# A minibinder against a PemK/MazF family toxin

The target was a PemK/MazF family toxin from a type II toxin-antitoxin system of Actinomycetota.

Target sequence: MARRPSRRRASRRDRARPLGRALGGPLTLGIHRGDLWWADVPGDKRRPVLVLTRERFIPRLTAVLVAPVTTTVRGIPTEVRMGPADGMPQPCAANFDNMFTLASGRFAQRITALPSTRLEDVCEAYRFAAEC

Starting binder, 74 residues: QETVTVELKNGARWTFSPELIEEFFDFAKNASIEFFKDMKENAEKELPYASEKQKKVAEKLIKELEEKIKELSQ

Predicted starting complex, target first:
């Protein structure tokens, strides 16, 4: 029995407001929670990042919370491990011990969206990293 | 700049600009031959529907995938 959380009433719910557009500046980028993007990370090389910020607030922000993705996998609870089943070319992990905010102008190119079935894993890794 | 989106068998999508192809292969250096074959097959399916600018990006991607697949087949 697959009891769905049913949080999603995906209707006319995209509540983007004109003022949010002015503040967020990212309306043209199409950044969404659960996306993987190539990003120009300050002090690092260009690498994939996983977008964490709650979907409704992304248009209102000039920077969003991300976790960097690397091919070093430690197997610890603060990682979201990914691989070919998620569309990544090899084993890799989003590292929630290294979460940071990234300015919207640093998002270079969208890669893919993490499957929605993986979003609970994202929340668990976040809770572990923040001890919630 | 023009981009190409390739959808893999499992529904995941990869979007490439010309600059990101090299970075992709660096990230994917330990990917399986099956992953590269999946991407190549699906990139080829998109060629007939691509614009001329998109064809250039797709053909560059396909050529590099072919080289990787050949390397891994040895």

The target's site combined strand residues, including Trp38, Pro48 and Gln109 to Thr112, with a helix and loop running from Pro84 to Gln90. Lys45 and Arg46 supplied positive charge. All structures and binding effects here were computed from structure predictions, not measured.

## W14I, T15Q, F24L and A31W

Binder Trp14 lay against target Trp38, Met88, Pro89 and Ile111; Thr15 met target Gln109, while Phe24 and Ala31 met Pro89. Once substituted, the binder was predicted to bind far more loosely. No reliable pose emerged, perhaps because isoleucine could not replace the broad indole.

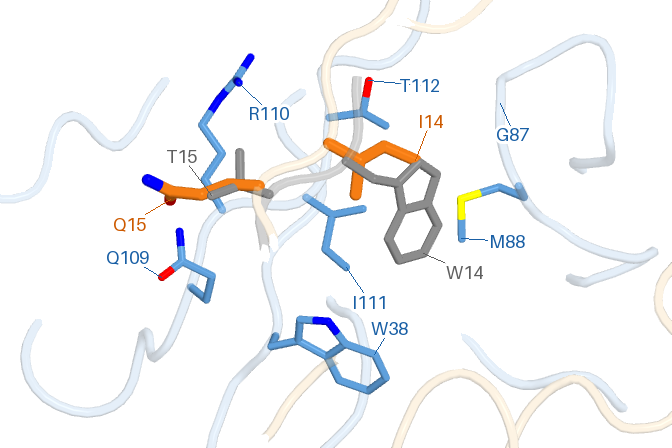
W14I and T15Q overlaid on the earlier pose near target Trp38, Met88 and Gln109, with old side chains gray, new ones orange and target residues blue. In every panel, a dashed line is a polar contact in that particular model; a bond that most other predictions lack is treated as absent in the text.

## N10S, A12Q, R13L and F27I

Binder Asn10 and Arg13 hydrogen-bonded to the target, Ala12 grazed it, and Phe27 nestled among target Trp38, Pro48, Val69, Thr71, Met88, Pro89 and Cys92. Versus the running best, this mutant was predicted to be much weaker. Its placement was uncertain; isoleucine may have underfilled the pocket.

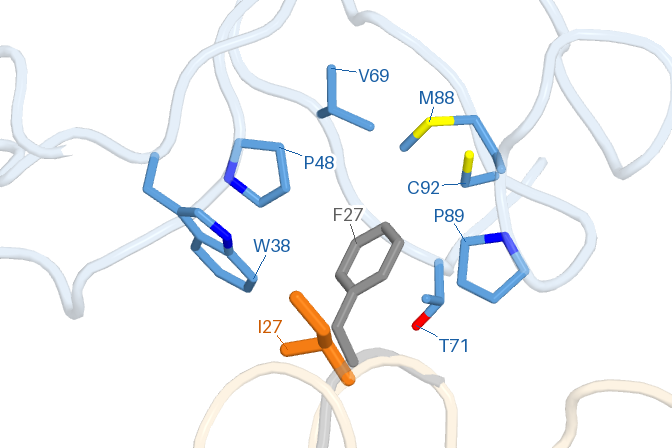
F27I overlaid on the earlier pose among target Trp38, Pro48 and Pro89.

## L8V, A12R, E23G and F27L

Binder Leu8 and Ala12 brushed target Gly87, Glu23 formed a salt bridge with target Arg46, and Phe27 occupied its pocket. In silico, affinity fell sharply. Arg12 reached target Pro115, but Gly23 lost the bridge and Leu27 kept only Trp38, Pro48 and Pro89, losses that probably outweighed the gain.

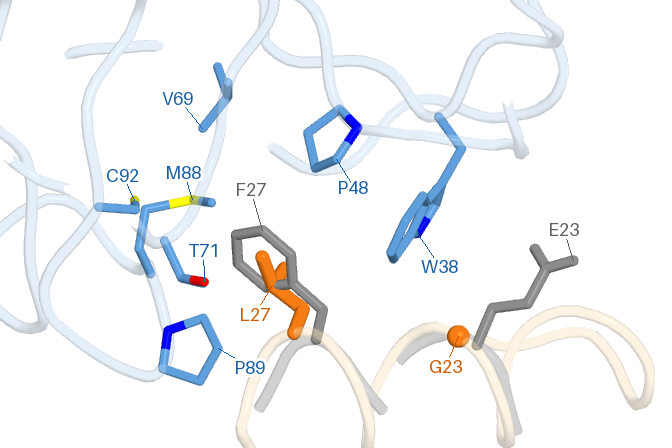
F27L and E23G near target Trp38, Pro48 and Pro89.

## T3V, L8M, A12K and K29R

Binder Thr3, Leu8 and Ala12 only skimmed the target, while Lys29's backbone bonded to target Gln90. The mutant was expected to be far less able to bind. It had no dependable pose, which these modest contacts did not explain.

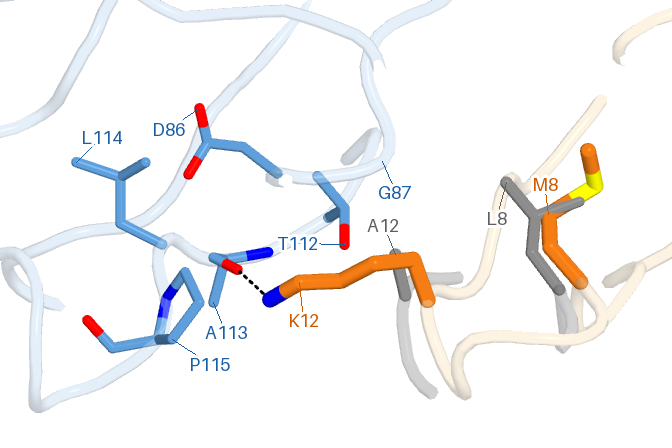
A12K and L8M near target Asp86, Gly87 and Pro115.

## R13N and F35W

Binder Arg13 bonded to target Thr112 through its backbone, and Phe35 rested on target Met88 and Pro89. With both substitutions applied, predicted binding was greatly enhanced. Asn13 added a side-chain hydrogen bond to Thr112, and Trp35 kept the packing while bonding to Met88's backbone. Indole offers a donor that phenylalanine lacks, though either substitution may have contributed. This became the running best.

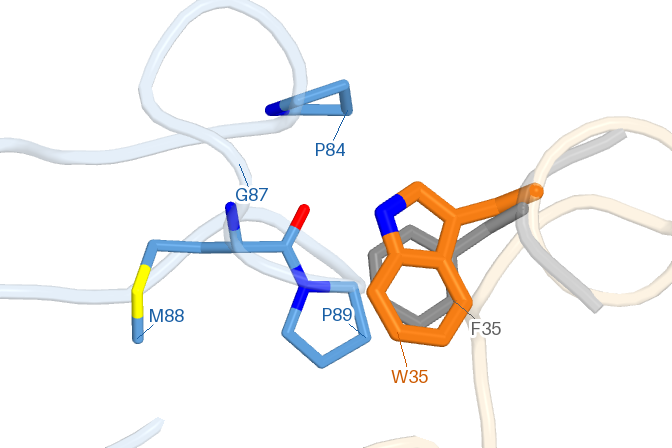
F35W beside target Met88 and Pro89.

## E2Q, N10F, E23N and F24W

Binder Asn10 bonded to target Pro84's backbone, Glu23 paired with target Arg46, Phe24 grazed target Trp38, and Glu2 had no steady partner. The modelled mutant bound much more loosely. The pose shifted, and neither Phe10 nor neutral Asn23 preserved the polar links, a plausible cause.

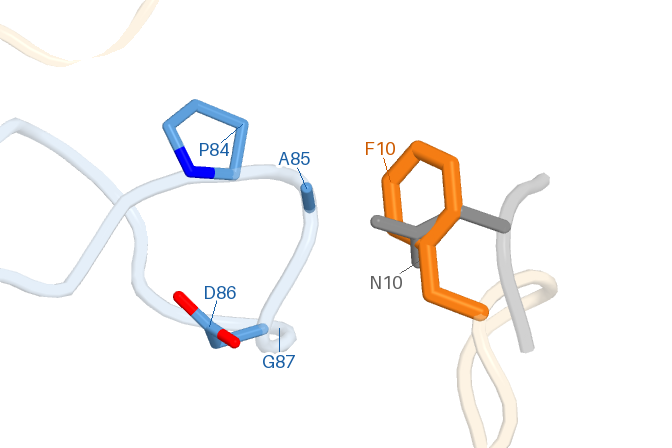
N10F beside target Pro84 and Ala85.

## E7Q, A12L, S17A and K29R

Binder Glu7 was free of the target, Ala12 skimmed its Asp86 and Gly87, Ser17 met its Gln109, and Lys29 bonded to its Gln90. Against the running best, this was predicted to be a far weaker binder. Gln7, Leu12 and Arg29 all gained contacts, reaching target Arg9, Pro115 and Thr71 respectively. Binder Trp35 lost its hydrogen bond, but the contacts otherwise explained little.

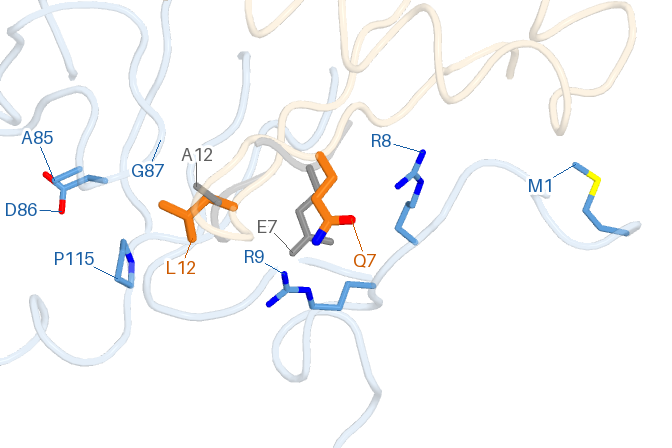
A12L and E7Q near target Arg9, Asp86 and Pro115.

## A12E, L20Y, N30D and V57I

Binder Leu20 touched target Trp38, Arg46 and Gln109, Asn30's backbone bonded to Gln90, and Ala12 brushed Asp86; Val57 had no lasting contact. Computed affinity fell. Tyr20 reached target Ala108, but the pose moved and binder Phe27 left Met88. Tyrosine's bulk, or placing Glu12 against acidic Asp86, may have been responsible.

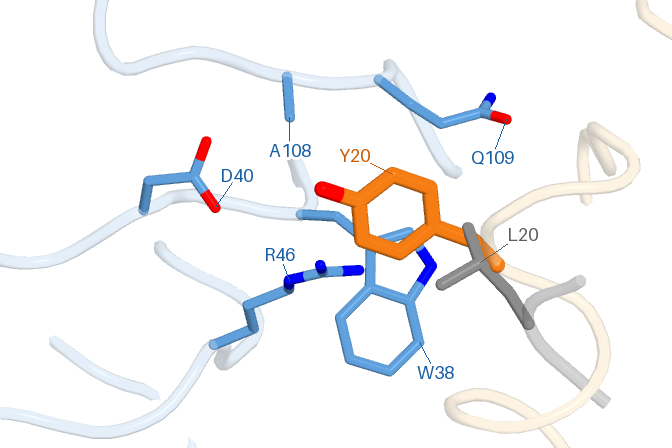
L20Y among target Trp38, Arg46, Ala108 and Gln109.

## N13R and A50L

Binder Asn13 held target Thr112 by backbone and side chain; Ala50 had no steady contact. The mutant was predicted to be less able to bind. Arg13 kept only the backbone bond, the pose shifted, and binder Asp26 lost its salt bridge to target Lys45. This suggested that the short amide mattered, although A50L accompanied the reversal.

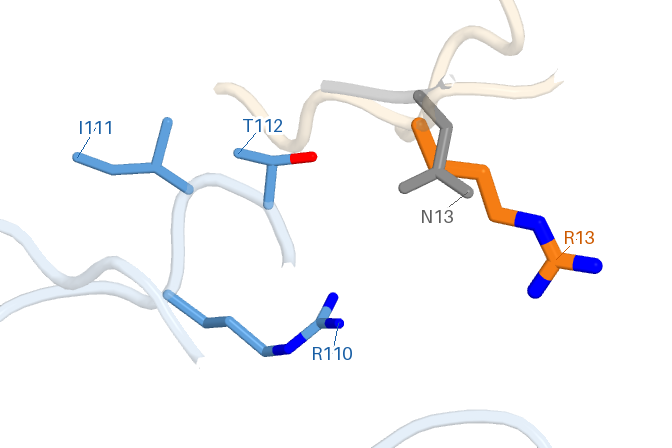
N13R beside target Ile111 and Thr112.

## N10M, W14Y, N30H and W35G

Binder Asn10 and Asn30 bonded to target Pro84 and Gln90, while Trp14 and Trp35 covered target Met88 and Pro89. With these changes, modelled binding was severely reduced. No credible pose remained, plausibly because both indoles had been taken from that loop.

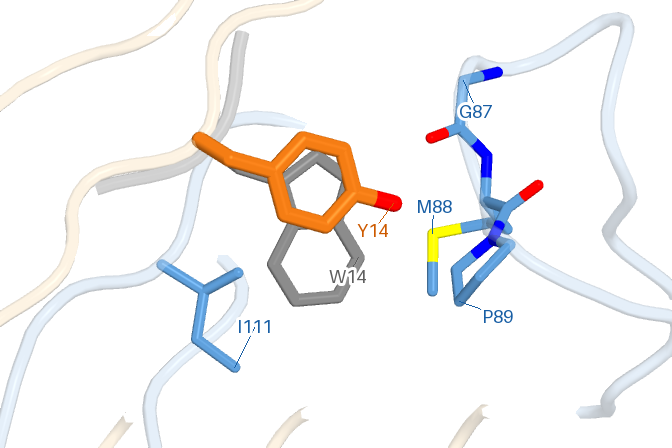
W14Y overlaid on the earlier pose near target Met88, Pro89 and Ile111.

## A12V, L20I, F27W and N42G

Binder Ala12 grazed target Asp86 and Gly87, Leu20 and Phe27 both met target Trp38, and Asn42 made no steady contact. The substituted binder was predicted to hold far more loosely. Trp27 retained most of the pocket, but the pose shifted and bonds to target Thr112 and Lys45 were lost. The larger ring may have displaced the binder.

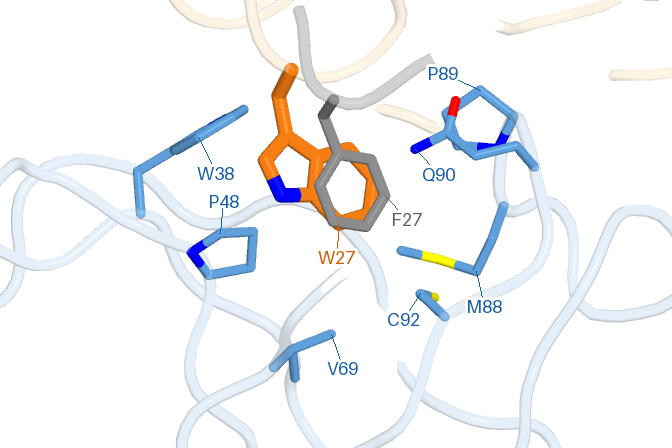
F27W among target Trp38, Pro48 and Pro89.

## T3V, E23R, F27N and A31K

Binder Thr3 brushed target Gln109, Glu23 paired with Arg46, Phe27 filled the pocket, and Ala31 touched Pro89. Beside the running best, this mutant was computed to be much weaker. Its pose was unresolved. Arg23 would probably repel target Arg46, and polar Asn27 would suit the largely nonpolar pocket poorly.

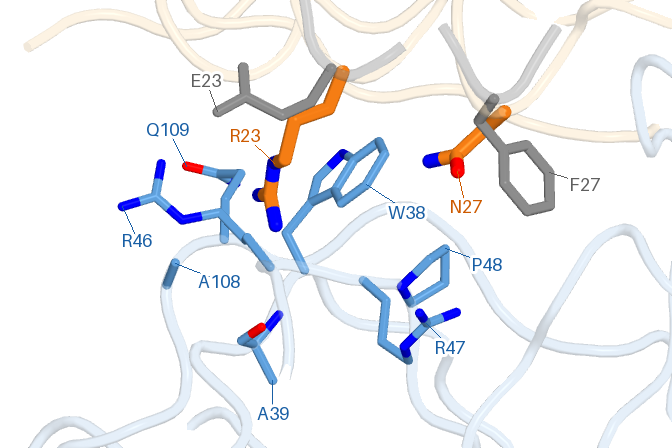
F27N and E23R overlaid on the earlier pose near target Trp38, Arg46 and Pro48.

## W14K and F27W

Binder Trp14 and Phe27 shared target Met88 and Pro89. In silico, affinity dropped steeply. The complex could not be placed reliably. Since an earlier Trp27 mutant had retained a pose, replacing Trp14 with a charged chain was the likelier disruption.

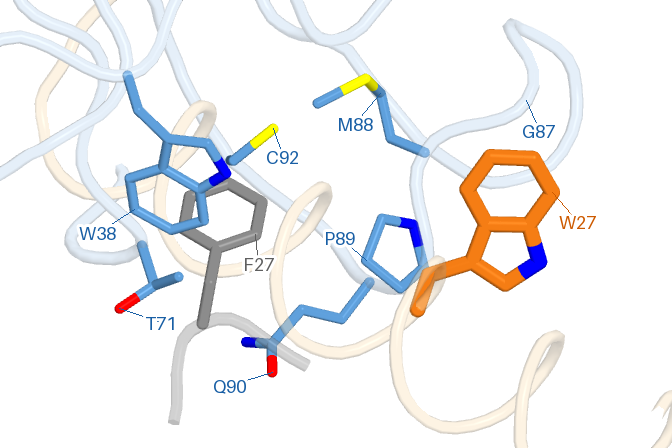
F27W overlaid on the earlier pose near target Trp38, Met88 and Pro89.

## S17T, E23K, E46I and Q54V

Binder Ser17 met target Gln109 and Glu23 paired with target Arg46; binder Glu46 and Gln54 lacked steady contacts. The mutant was expected to be much less capable of binding. Lys23 lay against Arg46, probably turning attraction into repulsion, and bonds to target Thr112 and Lys45 disappeared.

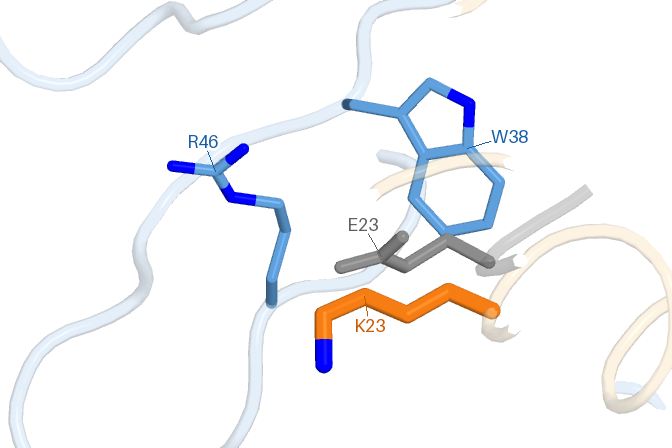
E23K beside target Trp38 and Arg46.

## E19D, L20V, E23D and K56P

Binder Leu20 and Glu23 both contacted target Trp38 and Arg46, whereas Glu19 and Lys56 had no stable partner. With these substitutions, predicted binding was enhanced. In a shifted pose, Asp19 and Asp23 both formed salt bridges with Arg46, Val20 withdrew from it, and binder Trp14 gained packing on Trp38. Shorter side chains may have allowed a closer approach. This became the running best.

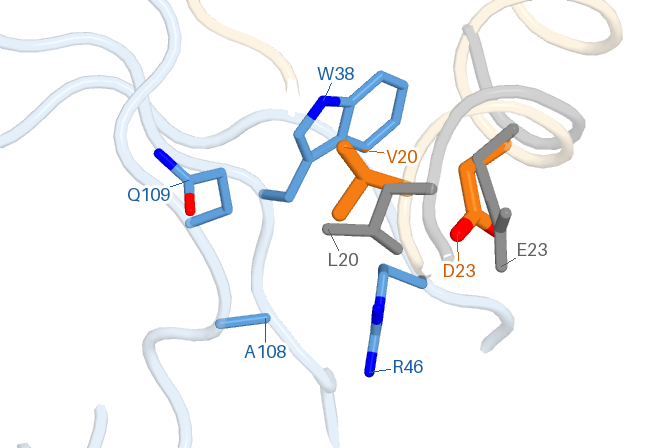
L20V and E23D near target Trp38, Arg46 and Gln109.

## F27Y and A28S

Binder Phe27 sat in its pocket, and Ala28 rested on target Pro89. The modelled mutant bound far more loosely. Tyr27 lost target Val69 and Cys92 and bonded through its backbone to Gln90, while binder Lys29 and Asn30 released that residue. The pocket may have accommodated a hydroxyl poorly, though Ser28 also added polarity.

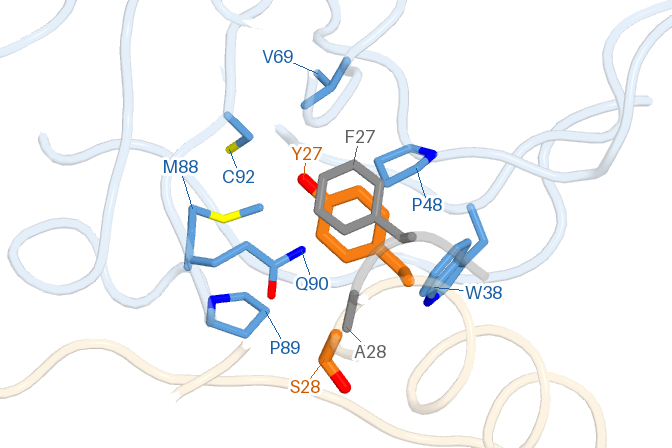
F27Y and A28S near target Val69, Pro89 and Gln90.

## N10A, D23E, D26P and F27V

Binder Asn10 bonded to target Pro84, Asp23 and Asp26 paired with target Arg46 and Lys45, and Phe27 occupied the pocket. Versus the running best, the mutant was predicted to be far weaker. No trustworthy pose resulted. Proline may have distorted the helix, and valine probably left a cavity.

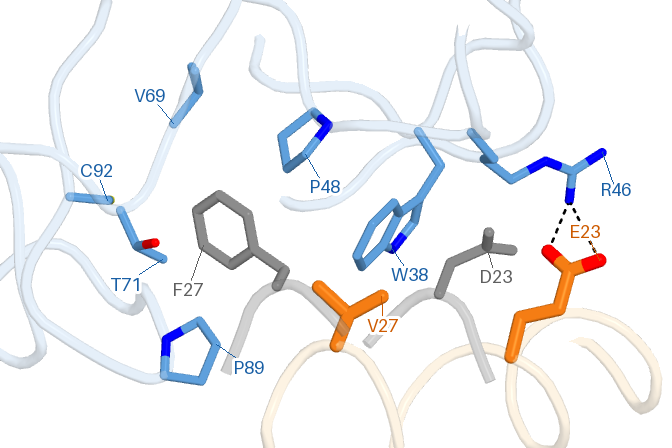
F27V and D23E overlaid on the earlier pose near target Trp38, Arg46 and Pro48.

## A12K, Y49K, A50L and E64K

Binder Ala12 skimmed target Asp86 and Gly87; Tyr49, Ala50 and Glu64 had no steady contacts. Computed affinity rose. Lys12 settled against both target residues, and binder Leu8 packed against Gly87. Positive charge near Asp86 may have helped, but A12K had also appeared in a weaker mutant, as had Arg12, so credit remained uncertain. This became the running best.

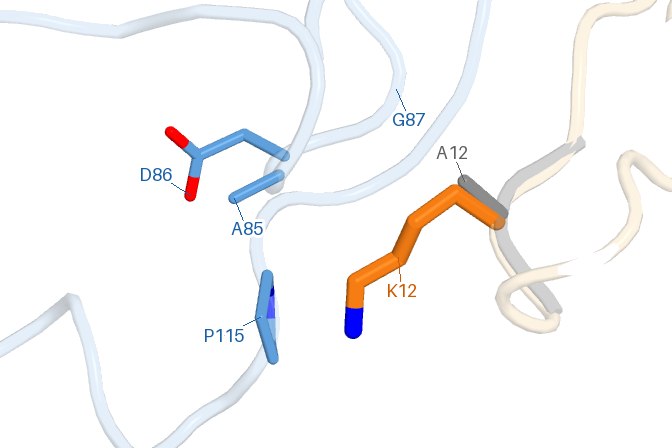
A12K beside target Asp86 and Gly87.

## The resulting design

That mutant was the overall best, with a confidently modelled interface and much stronger predicted binding than the start. It carried A12K, R13N, E19D, L20V, E23D, F35W, Y49K, A50L, K56P and E64K.

Final sequence: QETVTVELKNGKNWTFSPDVIEDFFDFAKNASIEWFKDMKENAEKELPKLSEKQKPVAEKLIKKLEEKIKELSQ

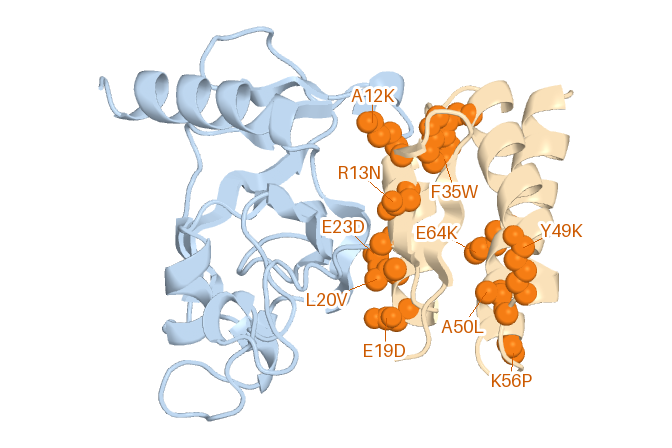
The final complex, with the target pale blue, the binder pale orange and substituted side chains as orange spheres.

## What the target asked of a binder

The predictions favored an aromatic core: binder Phe27 in the pocket lined by target Trp38, Pro48, Val69 and Cys92, with binder Trp14 and Trp35 on target Met88 and Pro89. Around it they favored short acids at binder positions 19, 23 and 26 facing target Arg46 and Lys45, and a compact valine at 20. Binder Asn10 and Asn13 supplied hydrogen bonds to target Pro84 and Thr112, the backbone at 29 and 30 held Gln90, and lysine at 12 plausibly suited Asp86.

The predictions disfavored replacing binder Asn10, Trp14 or Phe27, even the last two with other aromatics, and putting neutral or positive residues at 23. Extra contacts alone were no assurance of improvement. Because substitutions always came in groups, each preference remained an inference.